# A nanobody against a Flavobacterium DUF4416 protein

The target, a DUF4416 family protein from Flavobacterium: MSEECKIWFPHEIFYIESLLSITRTILSEKNVVVTVLDQIQEGDYENGKILIDAVQNICTQAALISKFFWPVSRTKIHKGRGKRLREAYGIHEQNCLKDKQVRNFIEHFDEKLDLYLSEFTAGTIIPIYVGPRIDMEAKQIFRGYFLNEAVFTILHLEYKIIPIIDEIERIHLLLEQDFISGRFSN

The starting nanobody: QVQLQESGGGLVQAGGSLRLSCAASGTIFRLIDMGWYRQAPGKERELVASISSFGGTDYADSVKGRFTISRDNAKNTVYLQMNSLKPEDTAVYYCAVLLFDVPTSRNRPAYWGQGTQVTVSS

Structure prediction before any mutation:
Amino acid sequence: MSEECKIWFPHEIFYIESLLSITRTILSEKNVVVTVLDQIQEGDYENGKILIDAVQNICTQAALISKFFWPVSRTKIHKGRGKRLREAYGIHEQNCLKDKQVRNFIEHFDEKLDLYLSEFTAGTIIPIYVGPRIDMEAKQIFRGYFLNEAVFTILHLEYKIIPIIDEIERIHLLLEQDFISGRFSN
Amino acid sequence: QVQLQESGGGLVQAGGSLRLSCAASGTIFRLIDMGWYRQAPGKERELVASISSFGGTDYADSVKGRFTISRDNAKNTVYLQMNSLKPEDTAVYYCAVLLFDVPTSRNRPAYWGQGTQVTVSS
Repeated sequence: MSEECKIWFPHEIFYIESLLSITRTILSEKNVVVTVLDQIQEGDYENGKILIDAVQNICTQAALISKFFWPVSRTKIHKGRGKRLREAYGIHEQNCLKDKQVRNFIEHFDEKLDLYLSEFTAGTIIPIYVGPRIDMEAKQIFRGYFLNEAVFTILHLEYKIIPIIDEIERIHLLLEQDFISGRFSN
Repeated sequence: QVQLQESGGGLVQAGGSLRLSCAASGTIFRLIDMGWYRQAPGKERELVASISSFGGTDYADSVKGRFTISRDNAKNTVYLQMNSLKPEDTAVYYCAVLLFDVPTSRNRPAYWGQGTQVTVSS
């Protein structure tokens, strides 16, 4: 029995296309982020919610692709797929997509929201914030984006967007090459 | 709006070198991909080199080994080091911001600089 689970060659294209769907989505949301940040640089904050929705979706998609590389289930078939995909795309243990907070972004959001709100029975929760980092001890931000740091915050959690986007761009280029042949190059 | 300012063009003898610079305005430079394009008289504008926000590079075959694209995020500037210049490299060189183009699944120019003339004499 092989110590490594291999993806059968005719199945590789289905993983390639599934991952491409995710990377294309993230790169499309990056366009939105860049566009709105350019407006904000000119003093126009009108589309701040659109920026927040875009970075939130980047995190959602990052969680989805992270589970392809590091499956939640420890069953041999799933672990083998994760290992094979990490090998194919040069993904190492120090990768930002392995971050537990990133992987768990979409898990139980409804329950996390319930717990978050139950802790704030006094004071003000700001629904949407875009701007420089502020002191959160006196104010609470439901969803926000800290401009200078490129940090998305939701429910007290913080996500560094640039490392995620950079890694997705790298992976996307490799996926497009593999899509042409329908096979992993590595 | 992102504004791009090219500099460093000029007249140089064949075999010589030039370094083009492209200063980008704004705080979004860390997120943007950049490219250098060129347009010779009577020809279509063509990609010369591109650099992603994470520093990944790509080059047209005609310039590989001679040109190097780089970026300095602290200065919001992209450079094109052009070595071993040939008369065929004569063109107006344009800096561009690249955005992801969903239909083609790759980056495409979205914003352009004014251009800088490079002339290589024989």

The site is helical and spans two stretches of the target, Arg24 to Glu42 and Ile162 to Glu176, which mix hydrophobic side chains with many charged ones. All three of the binder's complementarity-determining loops (CDRs) touch it. Nanobody numbering is sequential along the chain.

Each step mutates the best design so far, the incumbent, and is compared with it. Structures and outcomes alike come from computation, and none has been confirmed by experiment.

## The binder's Arg30, Phe54 and Ser105

Step 1 is Arg30→Gln/Phe54→Asp/Ser105→Gln, which on this prediction makes binding far weaker. In the incumbent, Arg30 of CDR1 rests on the target's Ile162, Phe54 of CDR2 lies across its Asp166, Glu169 and Arg170, and Ser105 of CDR3 hydrogen-bonds to its Arg24, His172 and Glu176. The variant has no reliable pose, so its contacts are unknown, although an aspartate beside two target acids risks repulsion.

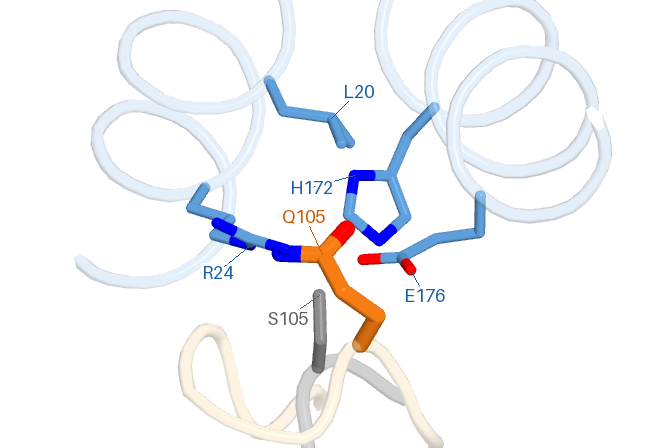
Ser105→Gln, overlaid on the incumbent's pose near the target's Arg24, His172 and Glu176, with the old side chain gray, the new one orange and target residues blue. These views use one predicted model apiece and draw its polar contacts as dashes; the text follows the consensus of the predictions, so the two can differ.

Step 2 makes Phe54→Leu alone, and computationally the variant compares very unfavorably with the incumbent. It cannot be placed with confidence. Leucine is also hydrophobic, so the inference is that a broad, flat ring better covers the target's Asp166, Glu169 and Arg170.

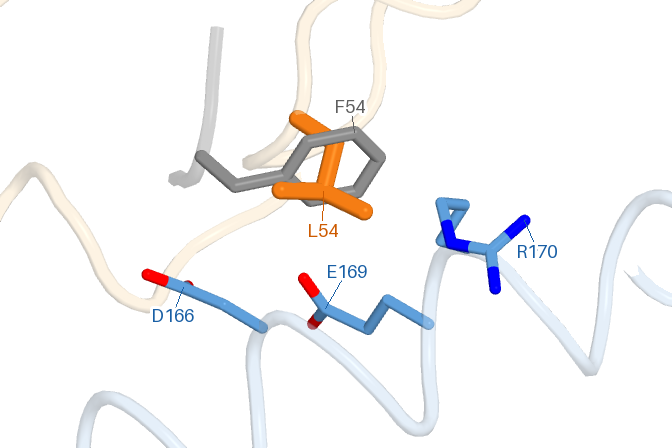
Phe54→Leu beside the target's Asp166, Glu169 and Arg170.

In step 3, Gly26→His/Arg30→Met/Ser105→Leu gives a much poorer predicted binder. Gly26 only grazes the target's Gln41, while the other mutations remove a charge near its Ile162 and a hydrogen-bonding hydroxyl near its Arg24. No dependable pose shows which matters.

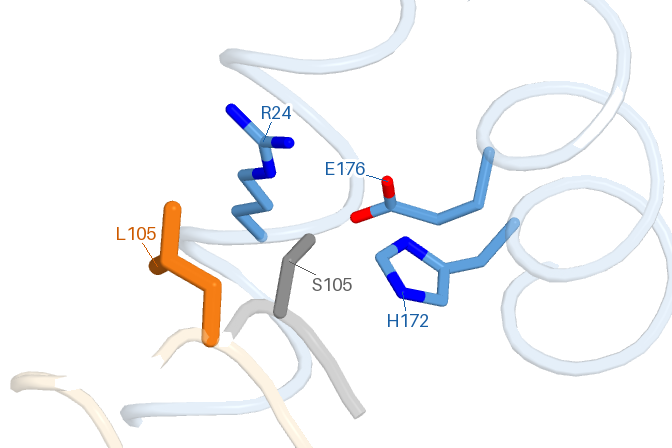
Ser105→Leu among the target's Arg24, His172 and Glu176.

## Hydrophobic contacts and their polar neighbors

Step 4 assesses Leu31→Glu/Ser53→His/Phe100→Thr, and the modelled binder falls far short of the incumbent. Leu31 of CDR1 lies against the target's Ile162, Ser53 of CDR2 hydrogen-bonds to its Asp166, and Phe100 of CDR3 covers its Arg24, Leu27 and His172. The variant's placement is uncertain, but giving up two hydrophobic contacts is a plausible cost.

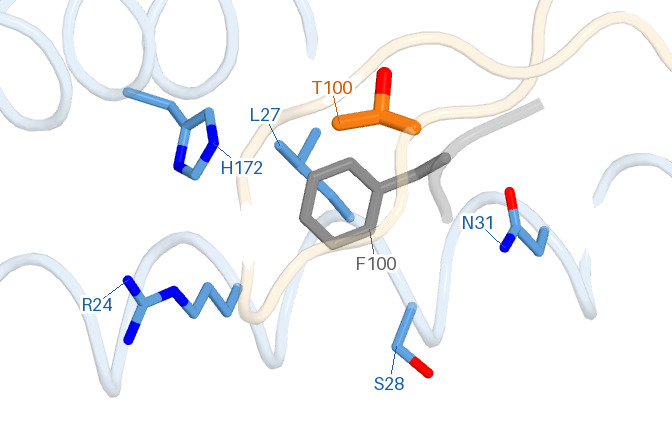
Phe100→Thr, overlaid on the incumbent's pose near the target's Arg24, Leu27 and His172.

Step 5, Arg30→Leu/Leu31→Asp/Ser52→Asn, is predicted to weaken binding greatly, and no clear pose emerges. Ser52 of CDR2 has only a glancing contact with the target's Glu169. Asp31, like Glu31 before it, would bring charge to the target's nonpolar Ile162, though neither acid is tested alone.

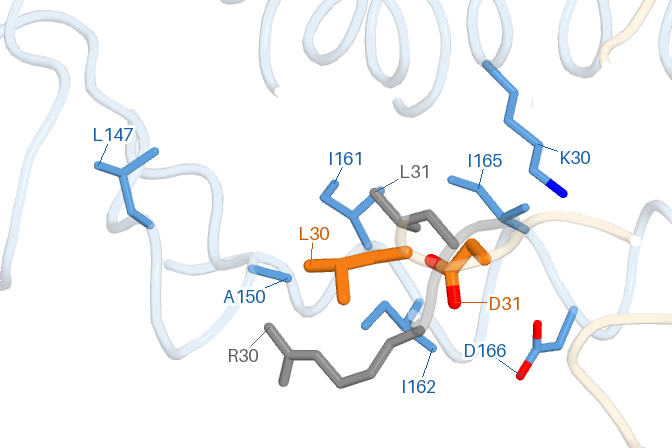
Arg30→Leu/Leu31→Asp, overlaid on the incumbent's pose near the target's Lys30, Ile162 and Ile165.

With Phe54→Ser/Leu99→Ala/Ser105→Val in step 6, computed binding compares very poorly with the incumbent's. The binder loses its CDR2 ring, its Ser105 hydroxyl and most of the CDR3 leucine that touches the target's Val34. Any of these might explain why it finds no settled position.

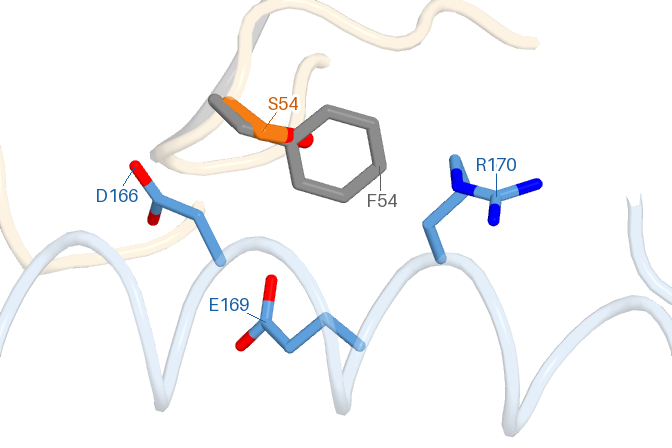
Phe54→Ser beside the target's Asp166, Glu169 and Arg170, overlaid on the incumbent's pose.

In step 7, Ile28→Glu/Phe54→Tyr/Leu99→Ala makes a far poorer binder in the model, again without a trustworthy pose. Position 54 keeps a ring, but the side chains against the target's Leu37 and Val34 become charged and small, respectively. Glu28 in CDR1 might also repel the target's Asp38.

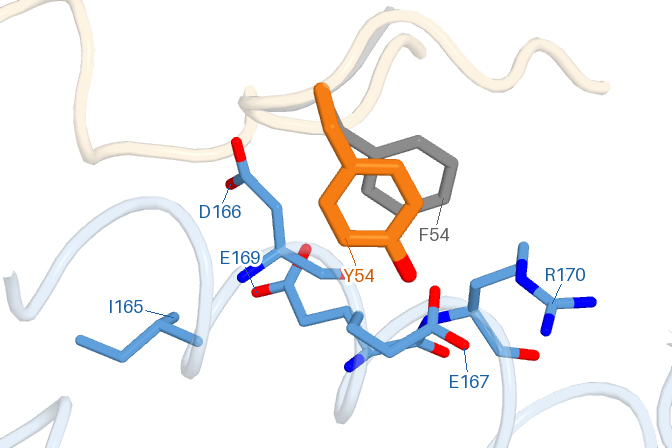
Phe54→Tyr, overlaid on the incumbent's pose near the target's Asp166, Glu169 and Arg170.

Step 8 tries Ser53→Val/Val102→Ile/Ser105→Gly, and the variant is predicted to underperform by a wide margin. Val102 of CDR3 merely brushes the target's Ser28, whereas both serines make side-chain hydrogen bonds that valine and glycine cannot. With the pose unresolved, that explanation remains tentative.

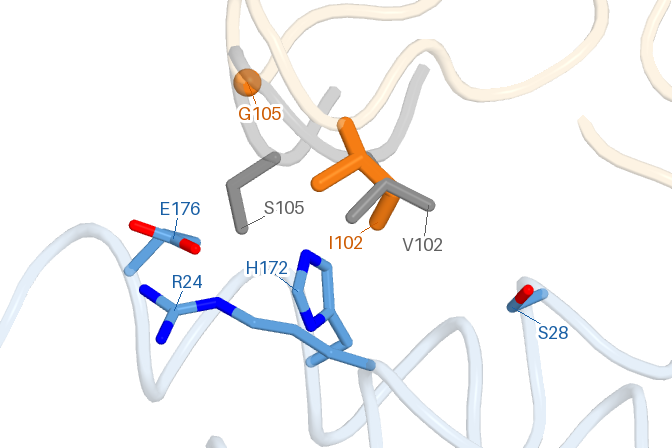
Ser105→Gly/Val102→Ile, overlaid on the incumbent's pose near the target's Arg24, Ser28, His172 and Glu176.

Step 9, Ser53→Asn/Phe54→Tyr/Phe100→Ser, is expected to make binding much weaker. No convincing complex forms. Serine is probably too small to replace the ring over the target's Leu27 and His172, but the CDR2 mutations beside its Asp166 may contribute.

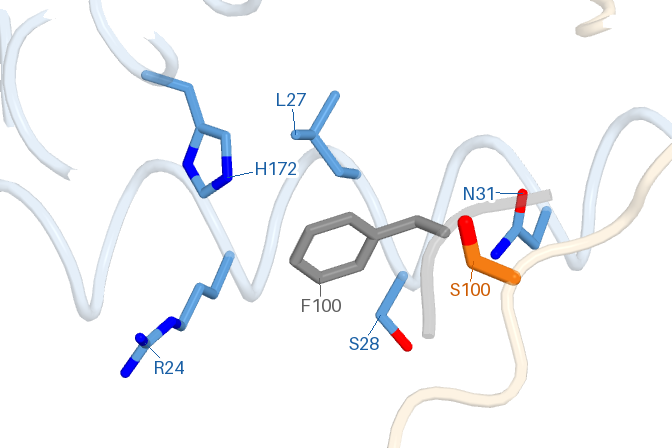
Phe100→Ser near the target's Arg24, Leu27 and His172.

## Around the target's Glu169 and Leu173

In step 10, the binder carrying Leu31→Phe/Ser52→Tyr/Phe100→Tyr compares favorably in computation and becomes the incumbent. Phe31 keeps the backbone hydrogen bond to the target's Lys30 and reaches beyond Ile162 to Val33, Val34, Leu37 and Ile165. Tyr52 lies against the target's Glu169 and Leu173, where serine hardly reached, and Tyr100 preserves the old ring's contacts. The added packing plausibly outweighs the loss of Ser105's backbone bond to the target's His172, but no single mutation can take the credit.

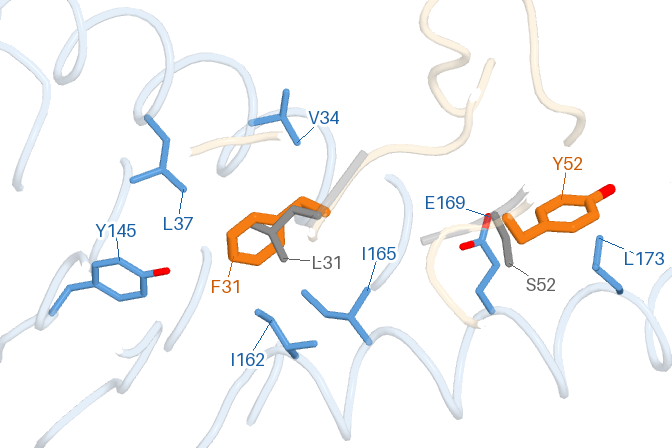
Leu31→Phe/Ser52→Tyr with the target's Val34, Leu37, Ile162, Ile165, Glu169 and Leu173.

Step 11, Asn107→Phe in CDR3, yields a better predicted binder and is carried forward. Asparagine scarcely meets the target's Glu169, while phenylalanine packs against both it and Leu173. Even a glutamate offers a nonpolar stem, so burying that surface with the leucine is a likely source of the gain. Elsewhere, Ser53 gains a hydrogen bond to the target's Lys30, and Ser105 loses one to its Glu176.

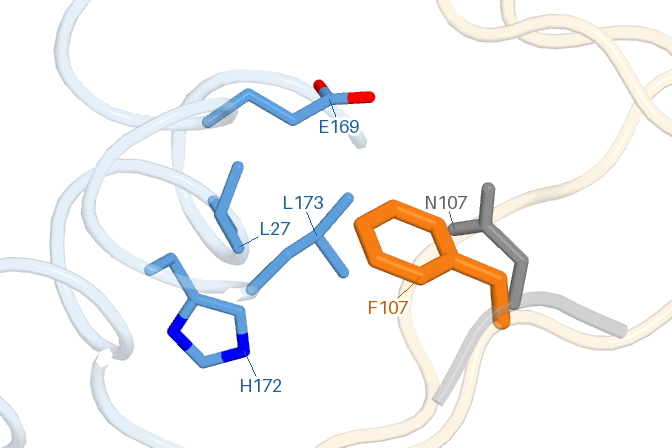
Asn107→Phe among the target's Leu27, Glu169, His172 and Leu173.

Step 12 assesses Ile28→Tyr/Ser53→His/Phe107→Arg, and the modelled binder badly underperforms the incumbent. Tyr28 keeps contact with the target's Leu37 and adds Gln41 and a backbone bond to Asp38. His53 retains the serine's hydrogen bonds and adds one to the target's Glu169. However, Arg107 finds no lasting partner, and the binder's Asp33 loses its salt bridge to the target's Lys30. Those losses may outweigh the additions.

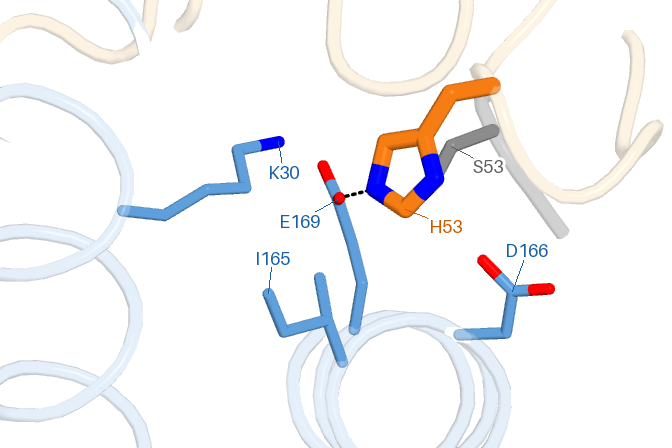
Ser53→His with the target's Lys30, Ile165, Asp166 and Glu169.

## The target helix from Arg24 to Gln41

Step 13, Ile28→Tyr/Phe54→Ala/Leu99→Asp, weakens predicted binding. Tyr28 sits as it does in step 12. Ala54 touches only the target's Asp166, where the ring now also covers Glu169, Arg170 and Leu173. Leu99 currently rests on the target's Asn31, but aspartate holds no steady contact and may be disfavored by the target's Asp38. A pose survives, so the ring at 54 is not essential for placing this version of the binder.

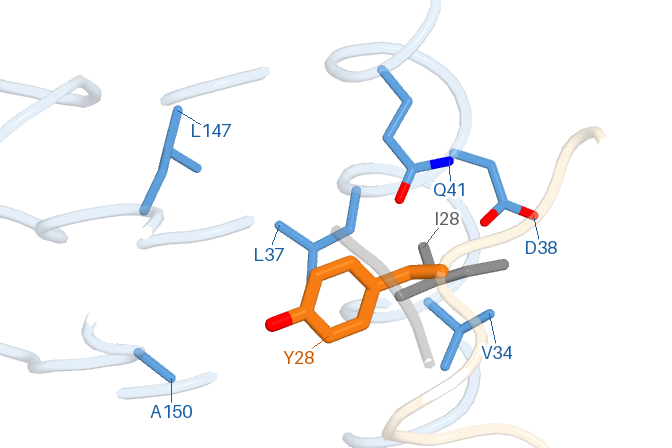
Ile28→Tyr near the target's Val34, Leu37, Asp38 and Gln41.

In step 14, Tyr52→Glu/Leu99→Val/Ser105→Asn compares very unfavorably in computation, leaving the pose in doubt. It shortens the side chain on the target's Asn31 and replaces the serine bonded to its Arg24. It also swaps a ring for an acid beside the target's Glu169, a possible source of repulsion.

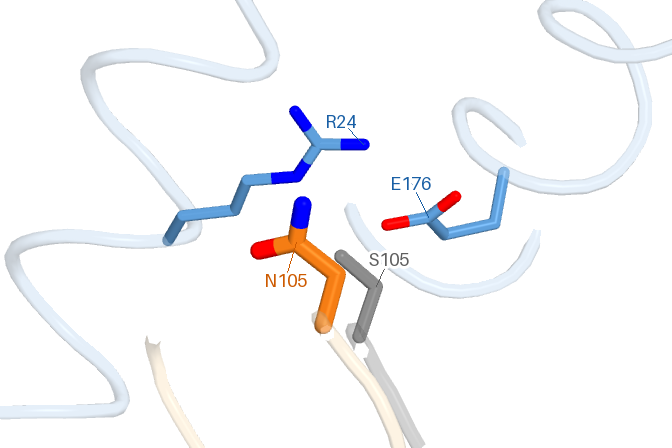
Ser105→Asn, overlaid on the incumbent's pose near the target's Arg24 and Glu176.

Step 15, Tyr100→Asp alone, makes a far poorer predicted binder with no credible pose. Aspartate could in principle pair with the target's Arg24. The result suggests that covering that arginine, Leu27 and His172 with a ring matters more, consistent with the threonine and serine variants.

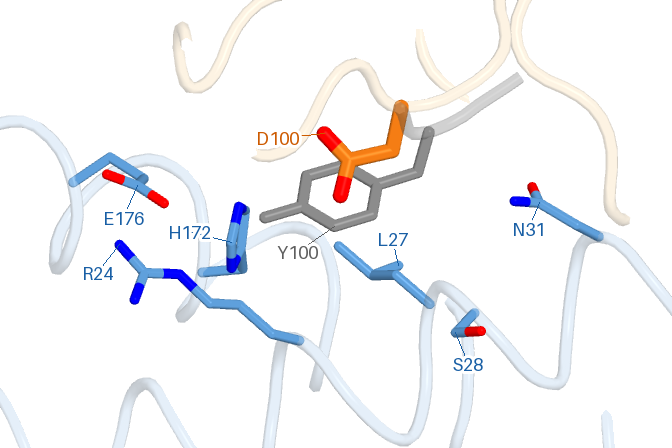
Tyr100→Asp near the target's Arg24, Leu27 and His172.

Step 16 assesses Phe31→Leu/Leu99→Arg/Tyr100→Phe, and the variant is predicted to outperform the incumbent, which it replaces. Two mutations restore starting residues: Leu31 touches less of the target than phenylalanine does, and Phe100 keeps the tyrosine's contacts. Arg99 trades the target's Asn31 for packing on Val34 and a salt bridge to Asp38. Arginine suits such a spot, with a nonpolar stem and a charged tip, and is the likeliest contributor, though it is not isolated. The binder's Thr27 and Ile28 also gain hydrogen bonds to that Asp38, while its Val2 loses one.

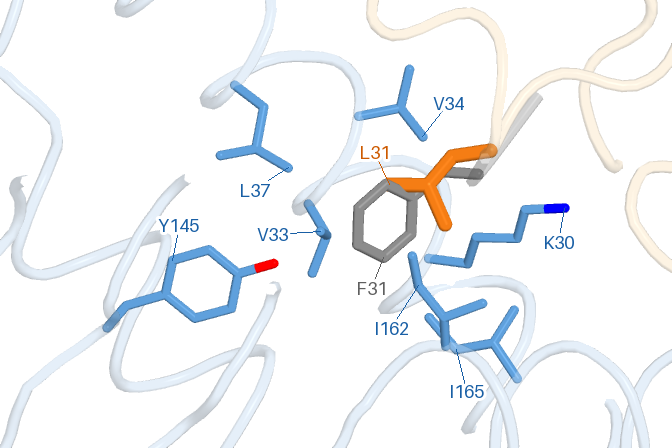
Phe31→Leu among the target's Lys30, Val34, Leu37 and Ile162.

## CDR2 against the target's Asp166 to Leu173

Step 17, Gly26→Asn/Tyr52→Asn/Ser53→Tyr, would greatly weaken binding on this prediction. Gly26 is marginal to the interface, but Tyr52 covers the target's Glu169 and Leu173, and Ser53 now hydrogen-bonds to its Lys30, Asp166 and Glu169. Shifting the ring along by one position may both uncover the first patch and crowd the second, though no firm pose confirms it.

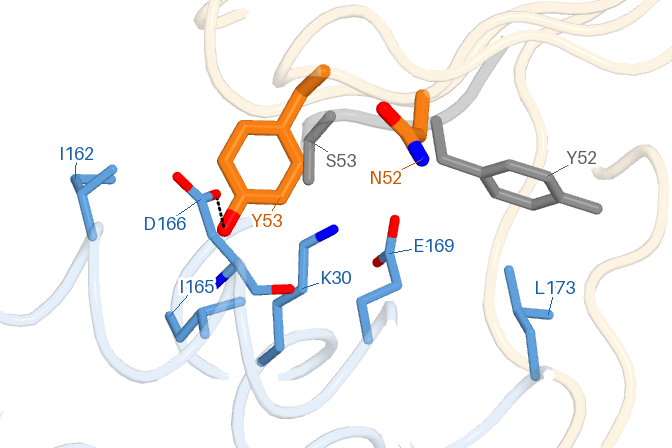
Ser53→Tyr/Tyr52→Asn near the target's Lys30, Asp166, Glu169 and Leu173.

With Phe54→Tyr in step 18, computed binding is comparable to that of the incumbent, which stays. Both rings cover the target's Asp166, Glu169, Arg170 and Leu173, although Ser53 loses its bond to that Asp166. This tolerance hints that the accompanying mutations account for steps 7 and 9, with the caveat that those use an earlier binder.

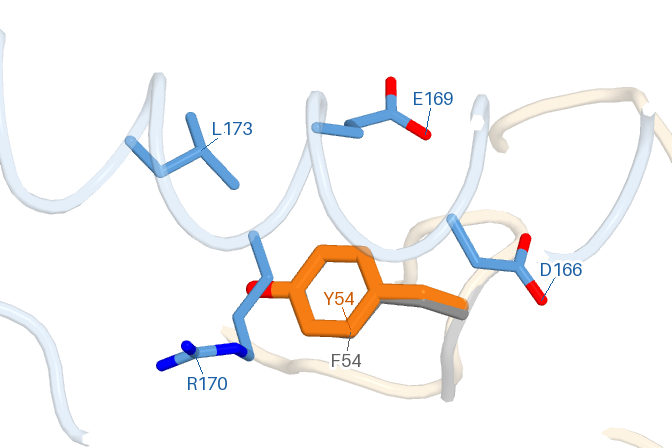
Phe54→Tyr against the target's Asp166, Glu169, Arg170 and Leu173.

## The interface as a whole

The best design is the one from step 16: QVQLQESGGGLVQAGGSLRLSCAASGTIFRLIDMGWYRQAPGKERELVASIYSFGGTDYADSVKGRFTISRDNAKNTVYLQMNSLKPEDTAVYYCAVLRFDVPTSRFRPAYWGQGTQVTVSS

It differs from the start by Ser52→Tyr/Leu99→Arg/Asn107→Phe and is predicted to bind far better, with a confidently modelled interface.

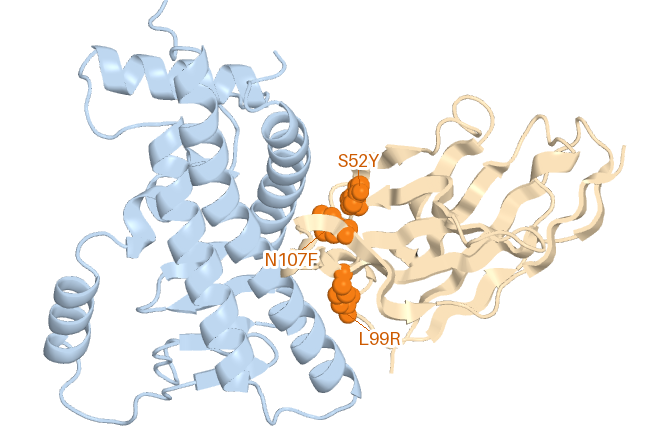
The final complex, with the target pale blue, the binder pale orange and side chains that differ from the start as orange spheres.

The predictions favor aromatic rings on the binder: phenylalanine or tyrosine at 100 over the target's Arg24, Leu27 and His172, and Tyr52, Phe107 and either ring at 54 around its Glu169 and Leu173. Single mutations support 54, 100 and 107, while the case for 52 rests on combinations.

They also favor hydrophobic residues at binder positions 28 and 31, facing the target's Leu37 and Ile162, and Arg99 reaching across its Val34 to Asp38. The best design retains Arg30 and Asp33, paired with the target's Asp166 and Lys30, and the small hydrogen-bonding Ser53 and Ser105. Every variant replacing Arg30 or either serine fares much worse, but always alongside other mutations.

The predictions argue against giving up these rings, and against acids at binder positions 28, 31, 52, 54, 99 and 100, although only the acid at 100 is tested alone. Despite its many charges, this site appears to reward broad packing, with polar groups placed where they have a partner.